# Designing an antibody against a Bacteroides DUF3853 family protein

The binder, an antibody Fv, covers a mostly helical surface of a DUF3853 family protein from Bacteroides. Hydrophobic side chains there lie beside a short polar loop, with lysines on either flank.

Target sequence: MIGAERIPDDTPLFKLTVGELKTFIESIIPQAPVTKEKKYVYGYKGIAEIFQCSLSKAQSIKMSGAIDKAIIQTGRIIKVDVDLALKLLQK

Starting design: VH: QVQLQQSDAELVKPGASVKISCKASGYDYKDKGSHWAKQKPEQGLEWIGYIDTDDGETKYNEKFKGKATLTADKSSSTAYMQLNSLTSEDSAVYFCKRFIPDHWGQGTTLTVSS VL: DIQMTQSPASLSVSVGETVTITCRASENINFFVAWYQQKQGKSPQLLVYATDNLADGVPSRFSGSGSGTQYSLKINSLQSEDFGSYYCQHTFDGTMTFGGGTRLEIK

Backbone model:
């Protein structure tokens, strides 16, 4: 029977399963910021895919400057940090 | 605060039309798109389409072309969905949502009964 | 057309257990996956977007992962408020498709 209750602090370690111990350890280690793979998209098509909008709306978003901090532009190539772009527009 | 307020529940007869509204407040200009979804009881969510409330540009799921017509009033930040030629298959909860920030209206229940 | 196959369709589990819900896309959707929680009678609520970004206010016991065609939502140390329905959604290629949903029930 597994209820909603936390493992009591006075539980002897030998009473824990390996799974319970693993779960407990994971819960007290600060969830290390999961090192997320950087996600990139390119051009106005990429912006439109991020924001679920038309190409013309994607151009408007880019021209507004709202996601400038997420844009890495090397010459003619518009490269966008997906996670940062999404966070910038969620504000 | 972003808020999406949908119009009240509707009880209508087969063959009629209904227009559901979705008024946005608390948004800035960053996301003007309005998406619409349908959810029948005991069924999942279906995407209906999208409208940009600024310029009226639309995109539809092919399944809903002819059934749904999306419009918008830019000055009031209100999107509308008209459903035509209603049948019992159109009885569902209809949601509007904005993608950024991700926010959903409260839902509008449509009941089509004879 | 990109299909999303969500599994399991329903799951009966106890509080404190760890749950994994899976969505498989019919083709590569390039990390454009969102996960929603929906309580009966309520609007869906975003949990995770772009595969592994936790939405604001969502407890850290939720996490997303995956790549290519296979994506997962994981709920660690399930709490009583976590019961309800869960949906994946792809947002790739200018369209949206939801998975069939997973009803998570208390055992």
């Amino acid at each position: 029977m597994i209820g909603a209750e936390r493992i009591p602090d006075d539980t002897p370690l030998f009473k824990l399963t390996v799974g319970e111990l693993k779960t407990f350890i994971e819960s007290i280690i600060p969830q290390a910021p999961v090192t997320k793979e950087k996600k990139y998209v390119y051009g106005y098509k990429g912006i439109a895919e991020i924001f679920q909008c038309s190409l013309s709306k994607a151009q408007s978003i880019k021209m507004s400057g709202a996601i400038d901090k997420a844009i890495i532009q090397t010459g003619r190539i518009i490269k966008v940090d997906v996670d940062l772009a999404l966070k910038l527009l969620q504000k | 605060q972003v808020q999406l307020q949908q119009s009240d529940a509707e009880l209508v007869k087969p063959g009629a039309s209904v227009k559901i509204s979705c008024k946005a407040s608390g948004y800035d200009y960053k996301d003007k798109g309005s998406h619409w979804a349908k959810q029948k009881p005991e069924q999942g969510l279906e995407w209906i389409g999208y409208i940009d409330t600024d310029d009226g540009e639309t995109k539809y799921n092919e399944k809903f072309k002819g059934k749904a017509t999306l419009t918008a009033d830019k000055s009031s930040s209100t999107a509308y969905m008209q459903l035509n030629s209603l049948t019992s298959e159109d009885s569902a909860v209809y949601f509007c949502k904005r993608f950024i920030p991700d926010h959903w209206g409260q839902g509008t229940t449509l009941t089509v009964s004879s | 057309d990109i299909q999303m196959t969500q599994s399991p369709a329903s799951l009966s589990v106890s509080v404190g257990e760890t749950v994994t819900i899976t969505c498989r896309a019919s083709e590569n959707i390039n990390f454009f996956v969102a996960w929603y929680q929906q309580k009966q009678g309520k609007s869906p609520q975003l949990l995770v977007y772009a595969t592994d970004n936790l939405a604001d206010g969502v407890p850290s016991r939720f996490s997303g992962s995956g790549s290519g065609t296979q994506y997962s939502l994981k709920i660690n140390s399930l709490q009583s408020e976590d019961f309800g329905s869960y949906y994946c959604q792809h947002t790739f290629d200018g369209t949206m498709t939801f998975g069939g949903g997973t009803r998570l029930e208390i055992k």

Numbering runs sequentially along each chain, not by an antibody scheme. All structures and outcomes here are computed, not measured. Each mutant is built on and compared with the baseline, the best design so far, and its substitutions carry forward only if it becomes the new baseline.

1. What does heavy K30Q/D54Q/D55S with light Y49H do? Heavy D54 forms a salt bridge with target K57, light Y49 rests on target L86, and the other two only graze the target. Result: Predicted affinity decreases, and no reliable pose emerges. Losing the salt bridge may contribute, but no substitution is tested alone.

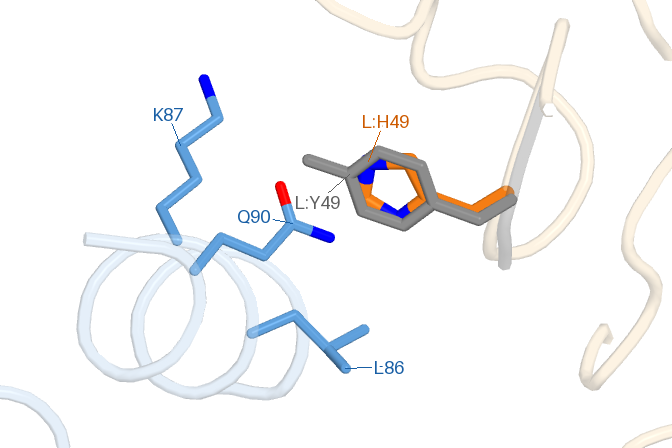
Light Y49H, overlaid on the earlier pose near target L86, K87 and Q90, with the old side chain gray, the new orange and target residues blue. Dashes in these pictures mark polar contacts in a single prediction; the text goes by what most predictions agree on, which may be fewer bonds.

2. How does heavy Y29K/Y50N/D54G with light F32Y fare? Heavy Y29 has no steady contact, heavy Y50 and D54 meet target C53 and K57 respectively, and light F32 covers target V41, E49 and I50. Result: This is a poorer predicted binder, with uncertain placement. Several contacts are disturbed together, so the cause stays open.

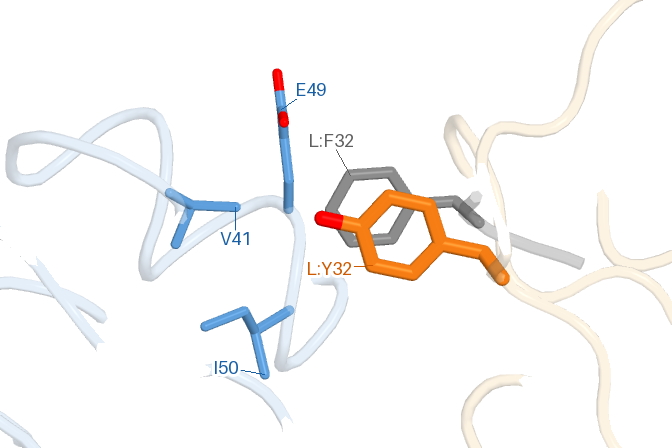
Light F32Y beside target V41, E49 and I50.

3. What happens with heavy D52L alone? This CDR-H2 aspartate pairs with target K57. Result: The substitution is predicted to weaken binding and leaves no dependable pose. Leucine is similar in size but uncharged, which suggests that the charge matters.

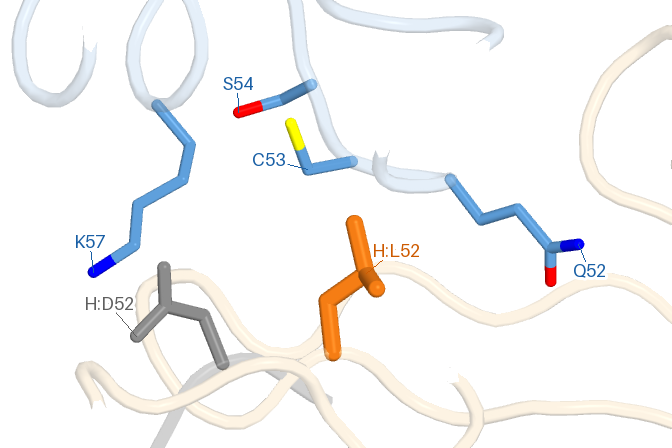
Heavy D52L with target Q52, C53, S54 and K57.

4. What about heavy K30P, in CDR-H1? The lysine only brushes target L89 and K91. Result: Predicted affinity increases greatly, making this the baseline. Proline nestles against target I61, A66 and L89, and heavy D31 gains a salt bridge to target K57, though heavy E57 loses its hydrogen bond to target S54. A nonpolar residue may suit these surroundings better than lysine, or may reshape the loop.

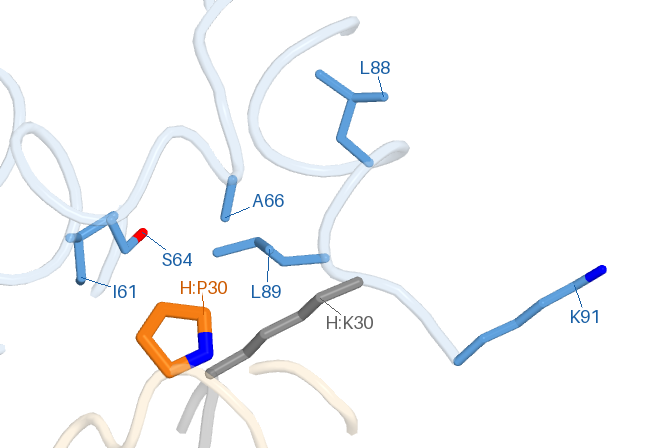
Heavy K30P among target I61, A66, L89 and K91.

5. What follows from heavy P101D with light F92Q/D93Y/G94N? Heavy P101 skims target L89, Q90 and K91. Light F92 and the backbone of light D93 contact target E49, while light G94 has no steady partner. Result: The set is computed to be strongly unfavorable, with no trustworthy pose. Replacing proline and glycine could distort both CDR3 loops.

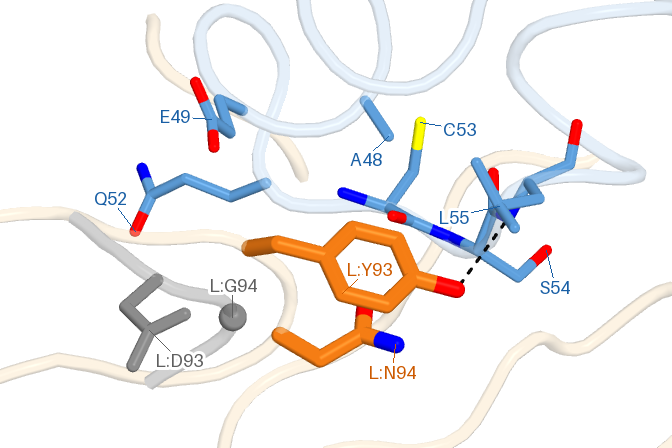
Light D93Y/G94N near target E49, Q52, C53 and L55.

6. How does heavy K32F with light D52Y compare? Heavy K32 lies against target F51 and I61. Light D52 touches target K36 and pairs with K39, but sits near the target's like-charged D83. Result: This is a much poorer predicted binder that cannot be placed reliably. The lost salt bridge may outweigh any relief from repulsion, or either ring may crowd the interface.

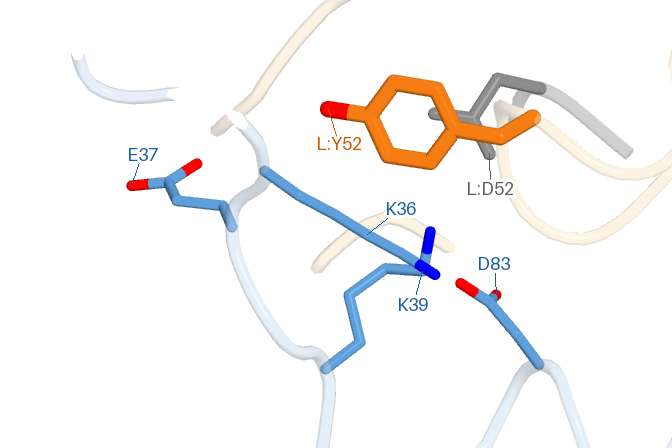
Light D52Y with target K36, E37, K39 and D83.

7. What does heavy P101Q with light T51V change? The proline grazes target L89 through K91, and the threonine grazes target K39. Result: Predicted affinity decreases sharply. The glutamine hydrogen-bonds to the backbone of target L89, but heavy P30 leaves target I61 and A66, and heavy D31 loses its salt bridge. Heavy P101 may matter more for loop shape than for contact.

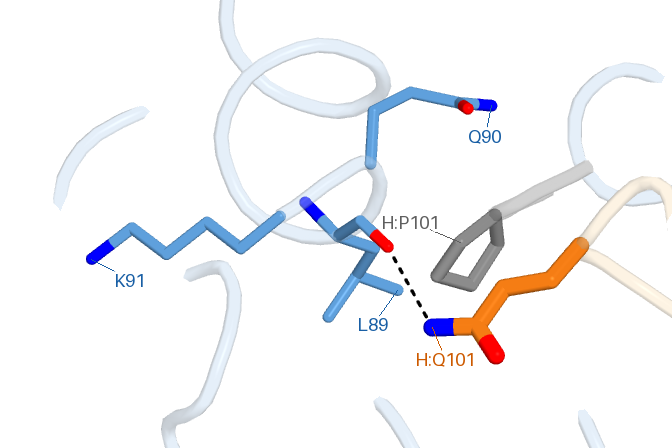
Heavy P101Q beside target L89, Q90 and K91.

8. What comes of heavy T53S with light T95H? Neither threonine touches the target steadily. Result: The pair is predicted to weaken binding. The new residues make no steady contact either, so the effect seems indirect: target Q52 gains hydrogen bonds, while heavy P30, K32 and Y50 lose contacts.

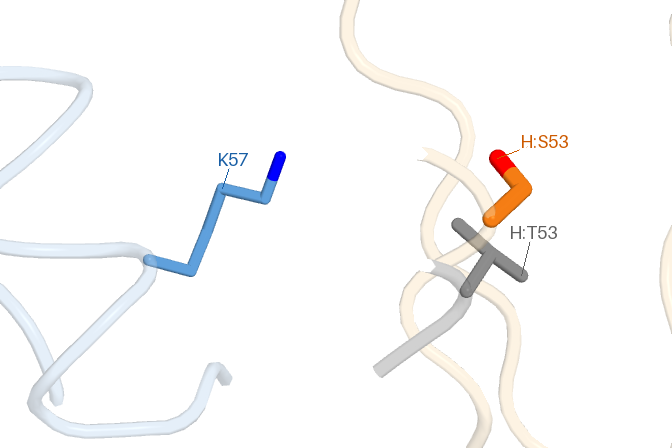
Heavy T53S with target K57.

9. What about light N53R/T91S? The asparagine hydrogen-bonds to target K36 and D83, and the threonine rests on target Q52. Result: The pair is predicted to strengthen binding and joins the baseline. Arginine forms a salt bridge with target D83 and bonds to the target's E37 backbone, despite approaching its K36 and K39. Serine stays on target Q52, which gains hydrogen bonds from heavy K97 and light Y36. Either substitution could be responsible.

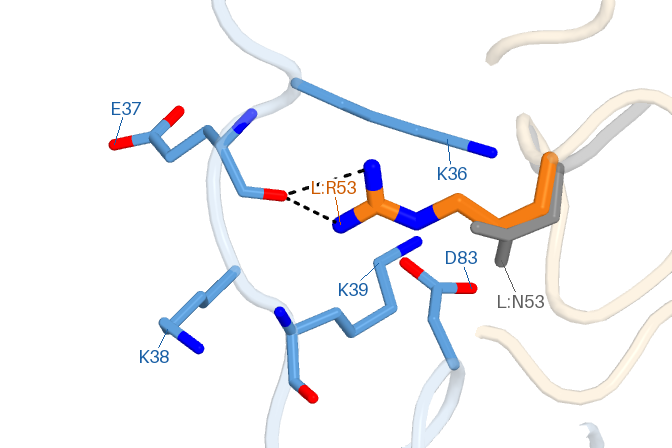
Light N53R near target K36, E37, K39 and D83, with the old binder overlaid on the new pose.

10. How does heavy D52L behave on this baseline? The aspartate both lies against and pairs with target K57. Result: It is computed to be strongly unfavorable, again without a reliable pose. This reinforces the inference that target K57 needs an acidic partner here.

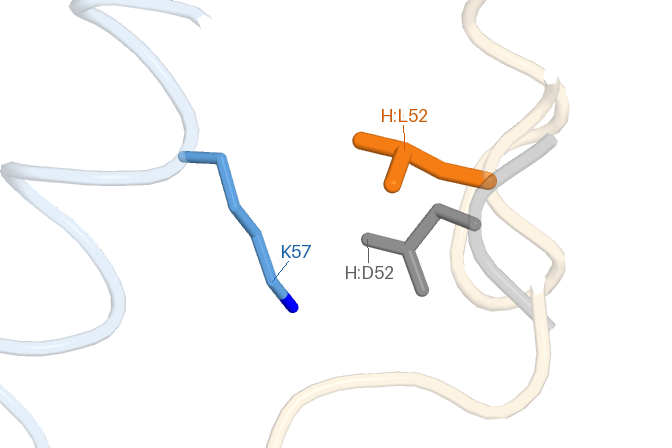
Heavy D52L beside target K57.

11. What does heavy K32L do? The lysine now only skims target Q52, C53, K57 and L89. Result: Predicted affinity is essentially unchanged, and the baseline stays. Leucine settles against target F51 and I61, so added hydrophobic contact apparently does not guarantee a gain.

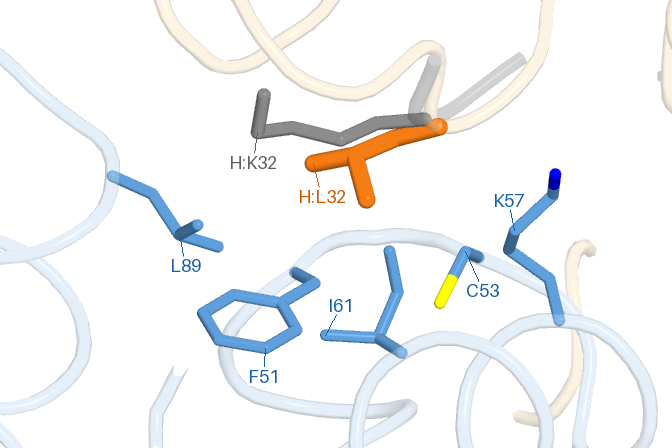
Heavy K32L among target F51, C53, K57, I61 and L89.

12. What happens with heavy I100S and light F92Y? The isoleucine contacts target F51, L86, L89 and Q90, and the phenylalanine contacts target K45. Result: The mutant is a poorer predicted binder. Both new residues merely brush the target, and heavy F99 loses target F51 and Q52. Serine is probably too small and polar for this patch, though its effect is not isolated.

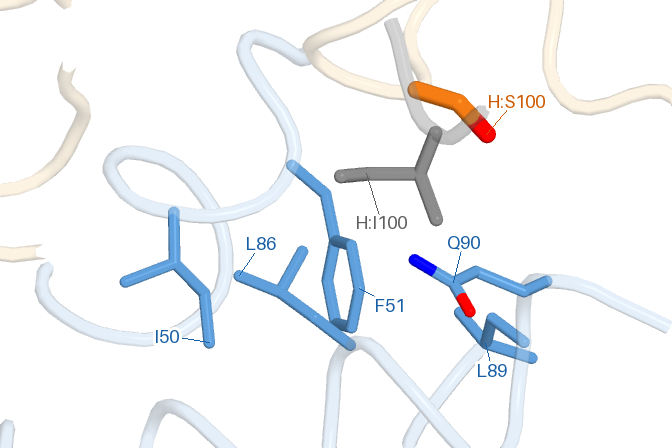
Heavy I100S with target F51, L86, L89 and Q90.

13. How does heavy Y29I/P30I with light F31I/F32L fare? Heavy Y29 grazes target K91, and heavy P30 rests on target L89. Together, the light phenylalanines cover target K39, V41, E49 and I50. Result: Predicted affinity increases, and all four enter the baseline. Light L32 touches target E49 and hydrogen-bonds to it through its own backbone, while the isoleucines make little or no contact. Heavy F99 gains target L86 and light Y49 gains target V82, so smaller light-chain residues may let the partners settle closer.

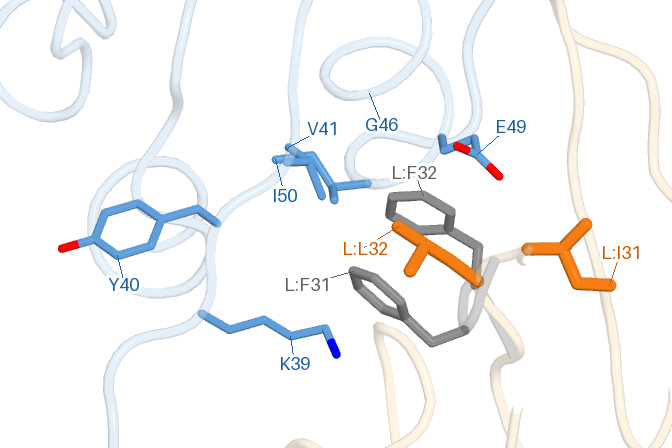
Light F31I/F32L near target K39, V41, E49 and I50.

14. What follows from light Y49N/R53K/S91Y/D93S? Light Y49 contacts target V82, D83 and L86, and light R53 pairs with target D83. Light S91 and D93 touch target Q52 and L55 respectively. Result: The set is computed to be unfavorable. The pose shifts, asparagine scarcely reaches target L86, and lysine touches target D83 without a salt bridge. These losses may outweigh the new tyrosine's contact with target E49.

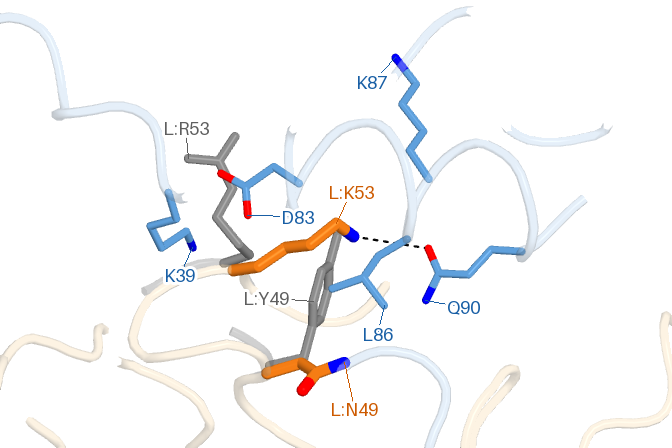
Light Y49N/R53K near target K39, D83 and L86, with the old binder overlaid on the new pose.

15. What about light L32W, in CDR-L1? The leucine contacts target E49. Result: The substitution is predicted to weaken binding greatly. Tryptophan reaches target V41, E49, I50 and V82, but light Y49 loses target V82 and light Y36 loses its bond to target Q52. The bulky ring probably gains contacts at its neighbors' expense.

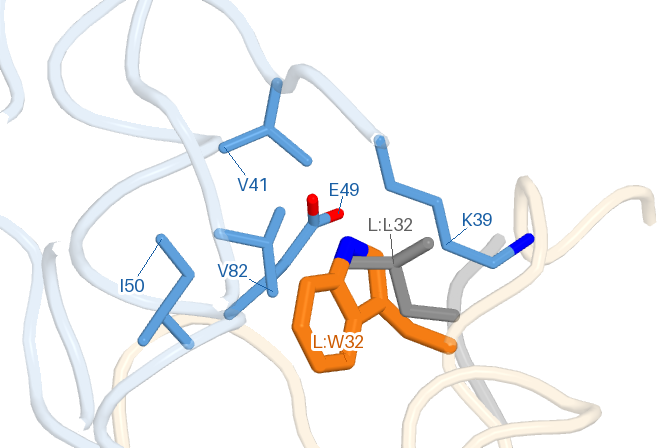
Light L32W among target V41, E49, I50 and V82.

16. How does heavy D52Y/D54Y/E57W with light L32S compare? Both aspartates pair with target K57, the glutamate hydrogen-bonds to target S54, and the leucine meets target E49. Result: Predicted affinity decreases steeply, and the pose is unresolved. Trading the acidic cluster for aromatic rings is a likely cause, consistent with heavy D52L.

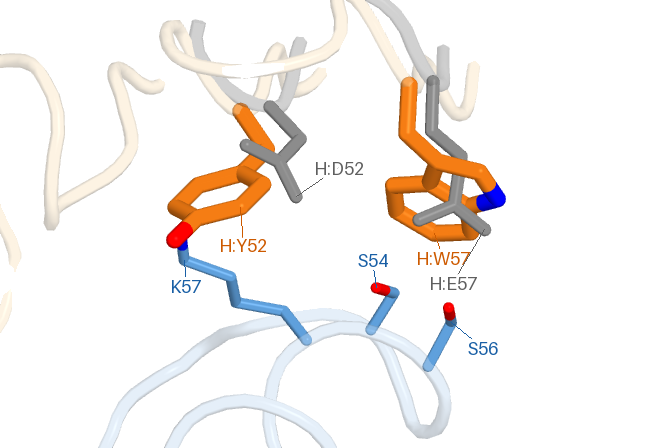
Heavy D52Y/E57W, overlaid on the earlier pose near target S54, S56 and K57.

17. What does heavy K59S do? This CDR-H2 lysine only grazes target S54. Result: The mutant is a much poorer predicted binder. Serine has no steady contact, and heavy F99, heavy I100 and light Y36 lose target L86, L89 and Q52 respectively. Local contacts do not explain so large an effect; the lysine may help organize the binder's loops.

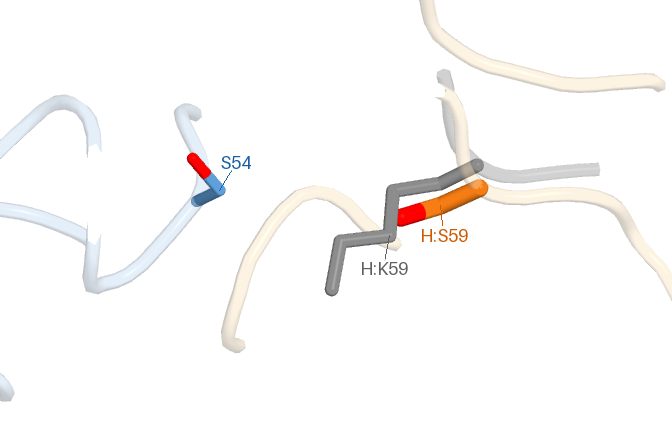
Heavy K59S with target S54.

The best design is mutant 13, a far better predicted binder than the start, with a confidently modelled interface. It carries heavy Y29I/K30I and light F31I/F32L/N53R/T91S.

Final design: VH: QVQLQQSDAELVKPGASVKISCKASGYDIIDKGSHWAKQKPEQGLEWIGYIDTDDGETKYNEKFKGKATLTADKSSSTAYMQLNSLTSEDSAVYFCKRFIPDHWGQGTTLTVSS VL: DIQMTQSPASLSVSVGETVTITCRASENINILVAWYQQKQGKSPQLLVYATDRLADGVPSRFSGSGSGTQYSLKINSLQSEDFGSYYCQHSFDGTMTFGGGTRLEIK

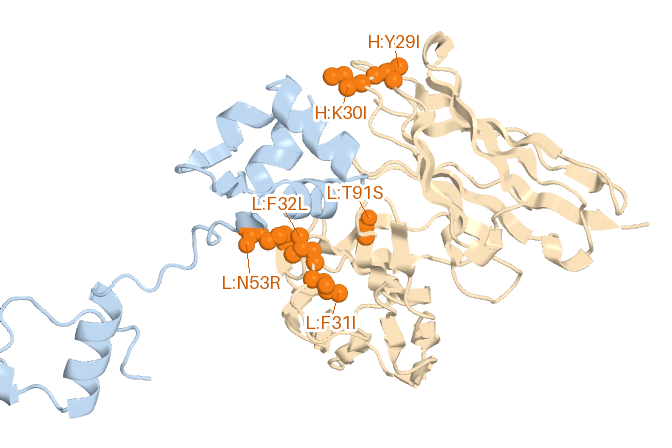
The final complex, with the target pale blue, the binder pale orange and side chains that differ from the start as orange spheres.

What does this target want from a binder? The predictions favor acidic side chains at heavy 52 and 54, facing target K57, with the clearest evidence at heavy 52. They favor hydrophobic heavy F99 and I100 over target F51, L86 and L89, with light Y49 on target V82 and L86. Target Q52 takes hydrogen bonds from heavy H35 and K97 and light Y36 and Q89. Light D52 and R53 supply opposite charges to target K39 and D83 respectively. Much of this rests on modelled contacts and combined substitutions.

The predictions also favor a nonpolar residue over lysine at heavy 30, a medium-sized side chain such as leucine at light 32, and keeping heavy K59 and probably heavy P101. They argue against removing the CDR-H2 acids, placing tryptophan at light 32, or assuming that a residue with little target contact is free to change.